Engineer: The target is an archaeal Holliday junction resolvase, an enzyme that cuts four-way DNA junctions. Its site spans strands, loops and helices, mixing hydrophobic side chains with many arginines and lysines.

The target sequence: MTEFERELVKSFNSYFERKGVRAIAYRRKQHRFSSQFIDILVDSIKPDYYIAIENKSISTAKGAKKLYFSQHFSDNQVSRINRFIEKSGRKGYLAVELKQGRGNPRRAFLVPWSAVIKRYKNDESGFDVQEIKDFSEIERNGDKYQVGSFFD

The starting minibinder, 93 residues long: NEDEEQRREMVKAHIAMFDMNLSKKEIEILIKRLFHFLANAKSIEVDFEEDEDVQIRKIAKSKKVRETINGIIKKVKNPLSVKVIKEGLKKYS

A model of the two together, with the target as the first chain:
């Protein structure tokens, strides 16, 4: 489990407790056969809080200019995640962490899964880092993400 | 144990959801979501491509899942939710 993944789950549950939202975030357990599935699930009866999140981290400090599907997803993984999102009725997201190097804070961005699957089905290779920055930023305050932006 | 503490918090969250003022249809949805949550928590493989009722019947074969749901029934206060959860257990068994 990545640091980003752990921080997001903790931030969601803190938000739910603080706001009195009846929802729970948890890490999807990784199995040999299920390693191609979503990383984070949020459960609730309310549709806005019934969510699936795939998360990725890339390092712009090491020169990464693009989040490539071929580099960050295994064969058929995007399609399997998409079918899971559709079948479950969850809202889907790709959460992207940018590691910006020493002395530069990490940043995180929320990419709707609809944007991911649209590019993937159009045979596009992924998202430029500059395009990722045009999506909603998940502000970080200390070691917690301000996850309210998922619900604005 | 961190995994056990997280599992307990997740069960508590589901109990709290069942105690909301929910319709019968909403409770039926929440039961299905509880089965899927318990499948993940108990490391039960689920083929999400199958029909959902088939998925849930396979999950409900687990004694550990049924025992957990019976424990949840004892803690849920809303009588409509208790009734509908019990109906769900019979339907999928």
């Amino acid at each position: 489990m990545t640091e980003f993944e752990r921080e997001l789950v903790k931030s969601f549950n803190s938000y739910f407790e603080r706001k009195g939202v009846r929802a729970i975030a948890y890490r999807r357990k990784q199995h040999r056969f299920s390693s191609q599935f979503i990383d984070i699930l949020v459960d609730s009866i309310k549709p806005d809080y019934y969510i699936a999140i795939e998360n990725k981290s890339i390092s712009t400090a090491k020169g990464a200019k693009k989040l490539y599907f071929s580099q960050h997803f295994s064969d058929n993984q995007v399609s399997r995640i998409n079918r899971f999102i559709e079948k479950s009725g969850r809202k889907g997201y790709l959460a992207v962490e940018l590691k910006q190097g020493r002395g530069n804070p990490r940043r995180a961005f929320l990419v709707p899964w609809s944007a991911v699957i649209k590019r993937y089905k159009n045979d596009e290779s992924g998202f430029d880092v500059q395009e990722i920055k045009d999506f909603s930023e998940i502000e970080r305050n200390g070691d917690k993400y301000q996850v309210g932006s998922f619900f604005d | 144990n961190e995994d056990e503490e997280q599992r307990r918090e997740m069960v508590k969250a589901h109990i709290a959801m069942f105690d909301m003022n929910l319709s019968k249809k909403e409770i039926e949805i929440l039961i299905k979501r509880l089965f899927h949550f318990l499948a993940n928590a108990k490391s039960i493989e689920v083929d999400f491509e199958e029909d959902e009722d088939v998925q849930i019947r396979k999950i409900a074969k687990s004694k550990k899942v049924r025992e957990t749901i019976n424990g949840i029934i004892k803690k849920v206060k809303n009588p409509l939710s208790v009734k509908v959860i019990k109906e769900g257990l019979k339907k999928y068994s």

Analyst: All structures and binding effects here are computed predictions, not laboratory measurements.

Engineer: Binder Glu49 forms a salt bridge with target Arg83. If we mutate glutamate 49 to lysine, which way does binding move?

Analyst: Sharply downward, in the prediction. Lys49 still touches target Arg83, but the bridge is gone, and the like charges probably repel.

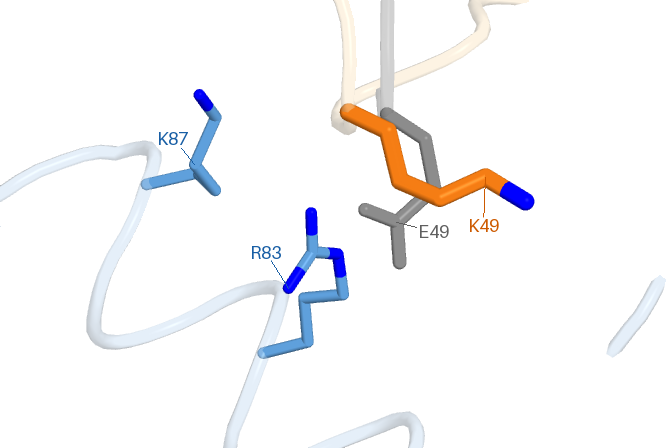
Glutamate 49 to lysine, with the old side chain gray, the new one orange, and target Arg83 and Lys87 blue. The close-ups each come from a single predicted structure, whose polar contacts are dashed; only those that persist from model to model count as bonds in the text.

Engineer: Binder Phe48 rests against target Phe37, Arg83 and Phe84. Your verdict on phenylalanine 48 to glutamate: tighter, looser or the same?

Analyst: Far looser, as modelled. Glu48 keeps target Phe84, bridges to target Arg28 and makes a backbone hydrogen bond to target Lys87. In this sequence, those bonds apparently don't repay the lost packing.

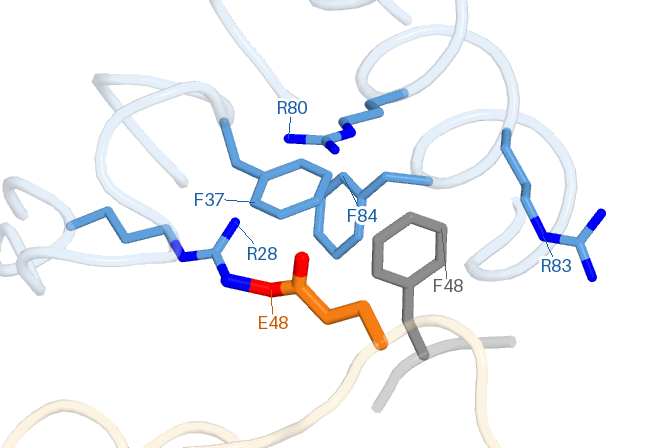
Phenylalanine 48 to glutamate, with target Arg28, Phe37, Arg83 and Phe84.

Engineer: Binder Asp3 has no steady contact. Claim: aspartate 3 to phenylalanine, with phenylalanine 48 to tyrosine at that same loop position, improves binding. Agree or disagree?

Analyst: Agree, it is predicted to bind better. Phe3 lies against target Arg27 and Lys29, and Tyr48 against target Phe84 and Lys87. Binder Glu2 and Gln6 also engage target Arg27. The first helix may be better anchored, though neither mutation can be credited alone. This mutant becomes the parent sequence.

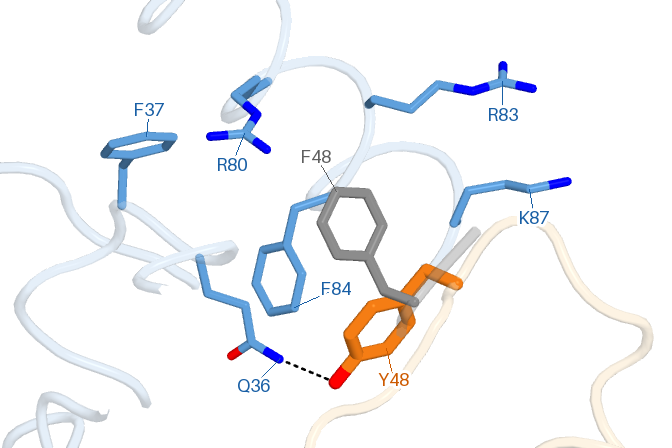
Phenylalanine 48 to tyrosine, with target Phe37, Arg83, Phe84 and Lys87.

Engineer: Arg33, on the binder's second helix, hydrogen-bonds to the backbone of target Ser44 and Ile45 and touches target Tyr50. Does arginine 33 to lysine destabilize the association?

Analyst: Yes, the computed association is much less stable. Lys33 keeps those contacts, so they don't explain it. Binder Glu26 loses target Ile45 and binder Asn40 loses target Lys29, suggesting the helix shifts.

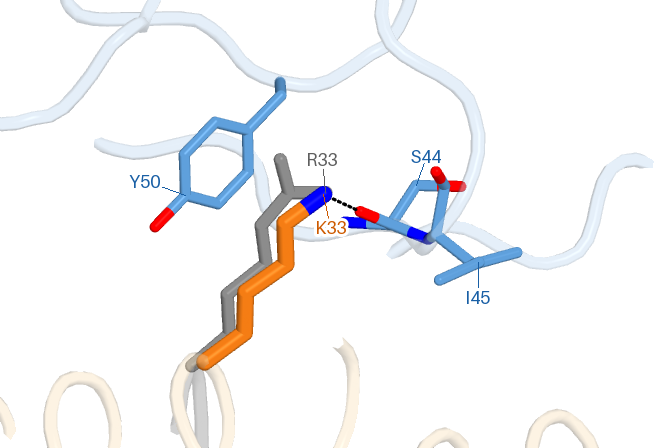
Arginine 33 to lysine, with target Ser44, Ile45 and Tyr50.

Engineer: Binder Phe3 touches target Arg27 and Lys29, and binder Leu22 touches target Ile45. Do phenylalanine 3 to isoleucine and leucine 22 to glycine make a weaker binder?

Analyst: Yes, far weaker by prediction, with no reliable pose to read contacts from. Glycine may loosen its loop, but either mutation could be responsible.

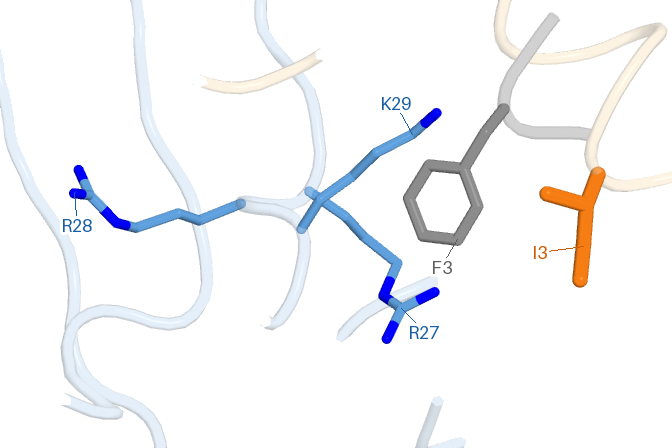
Phenylalanine 3 to isoleucine, with target Arg27, Arg28 and Lys29.

Engineer: Binder Glu9 and Ala16 graze target Ile24 and Arg22, respectively. Can you tell me whether glutamate 9 to aspartate with alanine 16 to arginine damages the interface?

Analyst: Binding is expected to hold. Neither new residue makes a steady contact, and there is probably little to lose. The parent sequence stays.

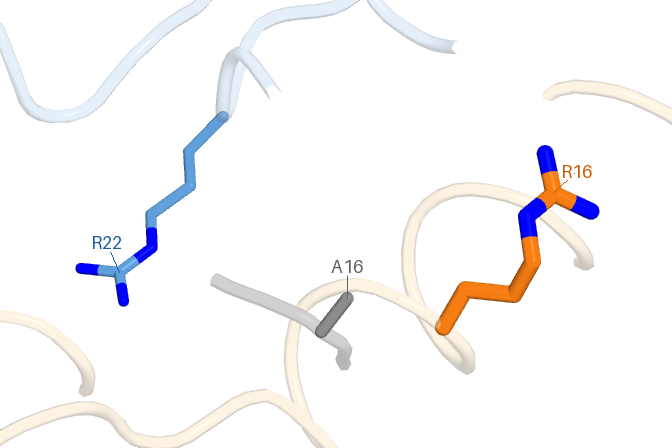
Alanine 16 to arginine, with target Arg22.

Engineer: Binder Glu26 leans on target Ile45. Where would glutamate 26 to tryptophan move binding?

Analyst: Far downward, the model suggests. Trp26 still touches target Ile45, but binder Ile29 no longer does, and binder Met17 loses target Ala23 and Ser44. The bulky ring may displace its neighbors.

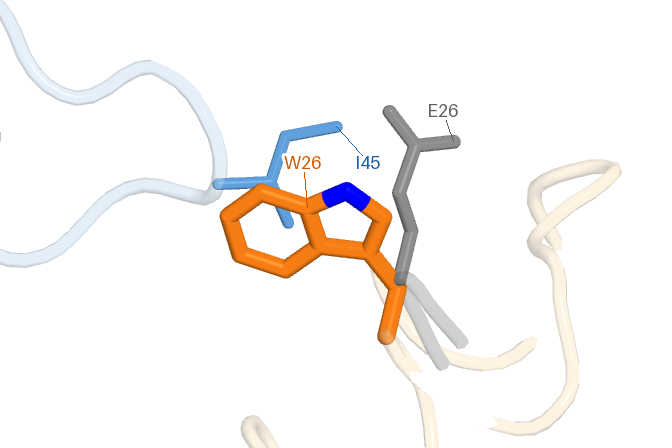
Glutamate 26 to tryptophan, with target Ile45.

Engineer: Binder Asn40 hydrogen-bonds to the backbone of target Lys29. Pair asparagine 40 to glutamine with glutamate 26 to isoleucine: tighter, looser or the same?

Analyst: Predicted to be much looser. Gln40 loses that bond and only brushes target Arg28 and Leu41. Ile26 keeps target Ile45, while binder Ile29 again loses it. Glutamine may be too long, but the effects can't be separated.

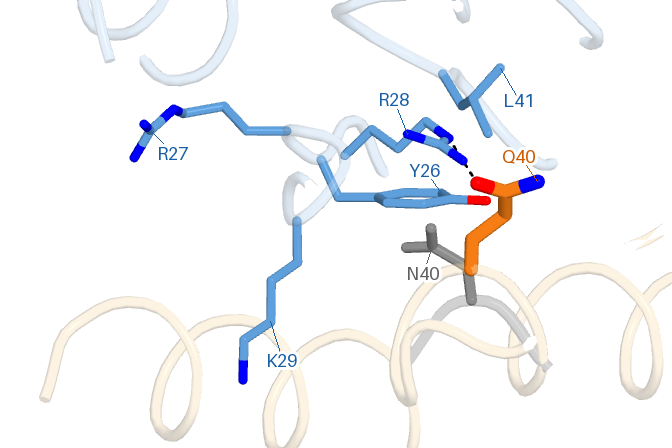
Asparagine 40 to glutamine, with target Arg28, Lys29 and Leu41.

Engineer: His14, on the binder's first helix, scarcely reaches target Asp43. Claim: histidine 14 to tyrosine makes a better binder. Agree or disagree?

Analyst: Agree, predicted binding improves. Tyr14 presses against target Asp43 and hydrogen-bonds to it, probably because the longer side chain brings a hydroxyl within reach. This mutant is now the parent sequence.

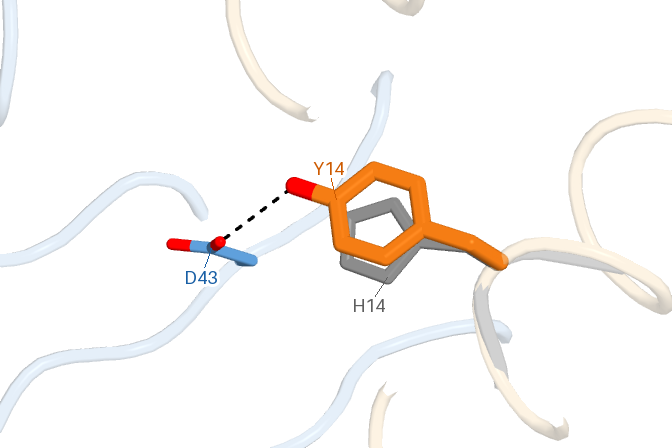
Histidine 14 to tyrosine, with target Asp43.

Engineer: Binder Glu26 and Arg33 both contact the target's Ile45 loop. Do glutamate 26 to lysine and arginine 33 to alanine make the association less stable?

Analyst: Yes, far less stable as modelled. Lys26 only skims target Ile45, and Ala33 hardly reaches target Asp43. Losing arginine's hydrogen bonds plausibly hurts, as may adding lysine near a basic surface.

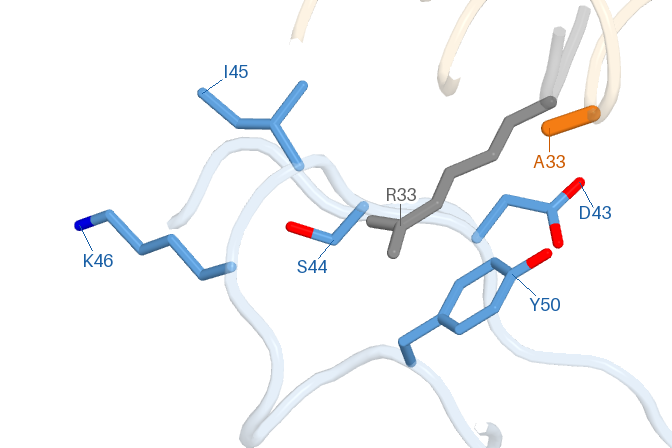
Arginine 33 to alanine, with target Asp43, Ser44, Ile45 and Tyr50.

Engineer: Binder Leu30 also sits against target Ile45. Does leucine 30 to tryptophan weaken binding?

Analyst: No, computed binding is about unchanged. Trp30 spreads over target Arg22, Ile24, Asp43, Ser44 and Ile45, but binder Met10 and Tyr14 lose their packing against target Asp43. Gains and losses may cancel, and Leu30 stays.

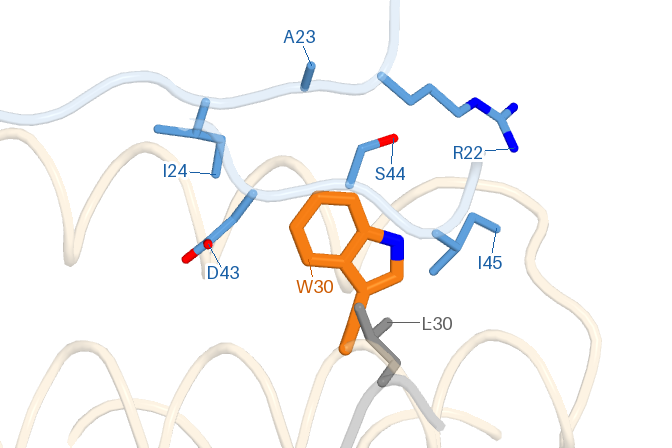
Leucine 30 to tryptophan, with target Arg22, Ile24, Asp43 and Ile45.

Engineer: Binder Met10 covers target Ile24, Tyr26 and Asp43. Does methionine 10 to glycine damage the interface?

Analyst: No, binding is predicted to hold. Gly10 merely grazes target Ile24, but binder Ala16 and Met17 gain contacts with target Arg22, which may compensate. The parent sequence keeps Met10.

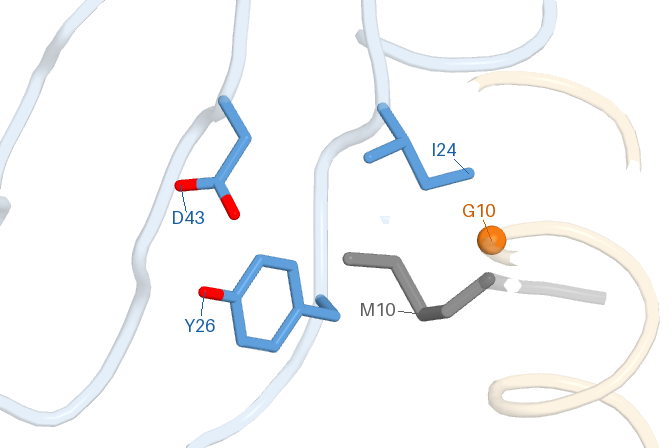
Methionine 10 to glycine, with target Ile24, Tyr26 and Asp43.

Engineer: Binder Gln6 touches target Tyr26 and bonds to target Arg27's backbone, while binder Met20 meets target Arg22 and Ile45. With glutamine 6 to lysine and methionine 20 to tryptophan, which way does binding go?

Analyst: Steeply downward, by prediction. Trp20 keeps both partners, but Lys6 has no steady contact, and binder Glu2 loses its bridge to target Arg27. Charge repulsion there could contribute, though tryptophan's bulk can't be excluded.

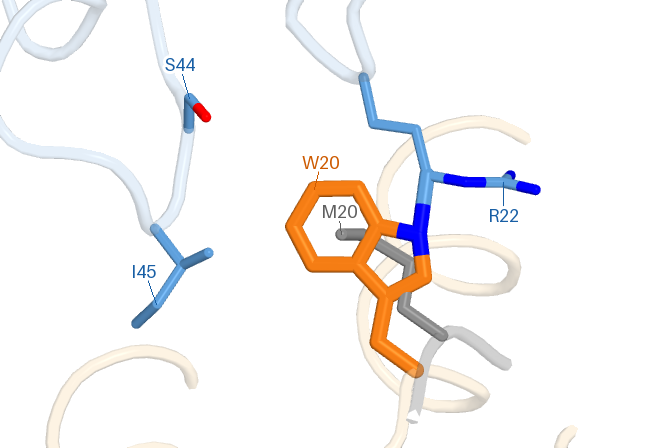
Methionine 20 to tryptophan, with target Arg22, Ser44 and Ile45.

Engineer: Binder Ser43 brushes target Lys29 and His31, and binder Tyr48 rests on target Phe84 and Lys87. Your verdict on serine 43 to valine with tyrosine 48 to glutamine?

Analyst: Looser, in the model. Val43 has no steady partner, and Gln48 keeps only target Phe84. Binder Asn40 and Ala41 lose their hydrogen bonds to target Lys29, which may explain the decline.

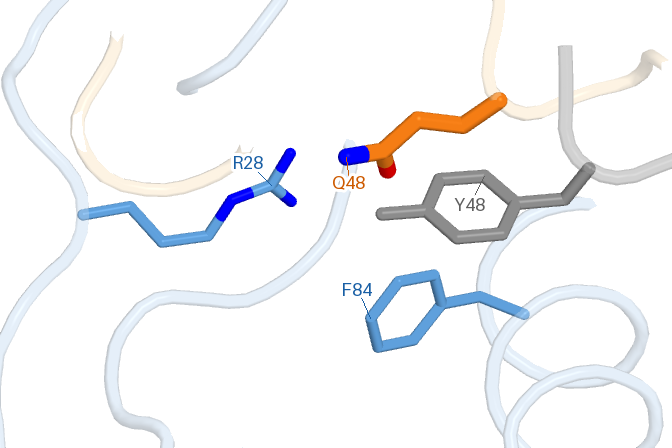
Tyrosine 48 to glutamine, with the old binder overlaid on the new pose beside target Arg28 and Phe84.

Engineer: Binder Phe3 now lies against target Lys29. Claim: phenylalanine 3 to tyrosine improves binding. Agree or disagree?

Analyst: Disagree, the prediction is about equal. Tyr3 keeps that contact and adds a hydrogen bond to target Arg27, perhaps only replacing one to water. Phe3 stays.

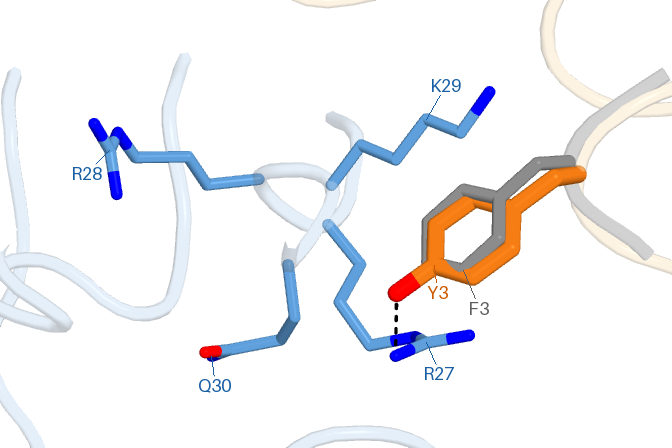
Phenylalanine 3 to tyrosine, with target Arg27 and Lys29.

Engineer: Binder Glu2 bridges to target Arg27, and binder Leu30 touches target Ile45. Do glutamate 2 to aspartate and leucine 30 to valine destabilize the association?

Analyst: No, expected stability is about the same. Both shorter residues keep those contacts, so their charge and hydrophobicity apparently suffice. Neither is carried forward.

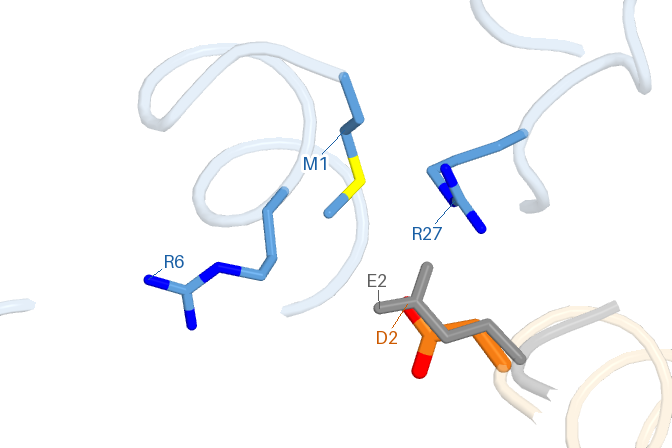
Glutamate 2 to aspartate, with target Arg6 and Arg27.

Engineer: Binder Ala16 touches target Arg22, and binder Tyr48 still meets target Phe84 and Lys87. Do alanine 16 to arginine and tyrosine 48 to glutamate make a weaker binder?

Analyst: No, predicted binding is roughly unchanged, so the parent sequence stands. Arg16 makes a backbone hydrogen bond to target Arg22, and Glu48 trades the ring's packing for a salt bridge with target Arg28. Since Glu48 is so costly in the starting sequence, its effect seems to depend on the rest of the binder.

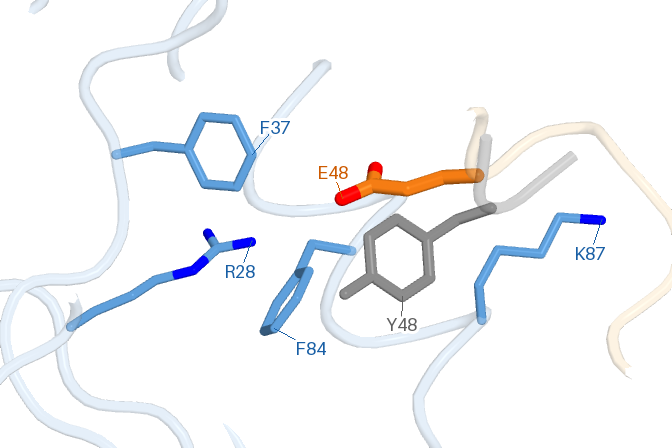
Tyrosine 48 to glutamate, with target Arg28, Phe84 and Lys87.

Engineer: Which design is best overall?

Analyst: The one combining aspartate 3 to phenylalanine, histidine 14 to tyrosine and phenylalanine 48 to tyrosine. It is predicted to bind far better than the start, with a confidently modelled interface.

Its sequence: NEFEEQRREMVKAYIAMFDMNLSKKEIEILIKRLFHFLANAKSIEVDYEEDEDVQIRKIAKSKKVRETINGIIKKVKNPLSVKVIKEGLKKYS

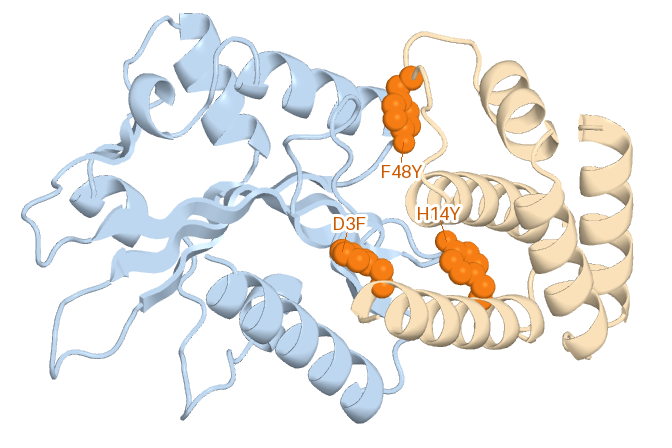
The final complex, with the target pale blue, the binder pale orange, and side chains that differ from the start as orange spheres.

Engineer: What does this target want from a binder?

Analyst: On the binder's first helix, the predictions favor an acid at 2 for target Arg27, an aromatic ring at 3 against target Lys29, Gln6 bonding to the target's backbone, and Tyr14 reaching target Asp43. Around target Ile45, they favor keeping binder Met20, Leu22, Glu26, Ile29 and Arg33. Farther along, they favor binder Asn40 at target Lys29 and binder Glu49 at target Arg83. Several of these preferences rest only on contacts or paired mutations.

A ring at binder position 48 suits target Phe84 but isn't always required. Binder position 30 accepts small or large hydrophobic residues, 10 tolerates glycine, and 16 tolerates arginine. The clearest things to avoid are lysine at binder positions 33 or 49 and tryptophan at 26. Extra contacts alone don't ensure better predicted binding, especially when neighbors lose theirs.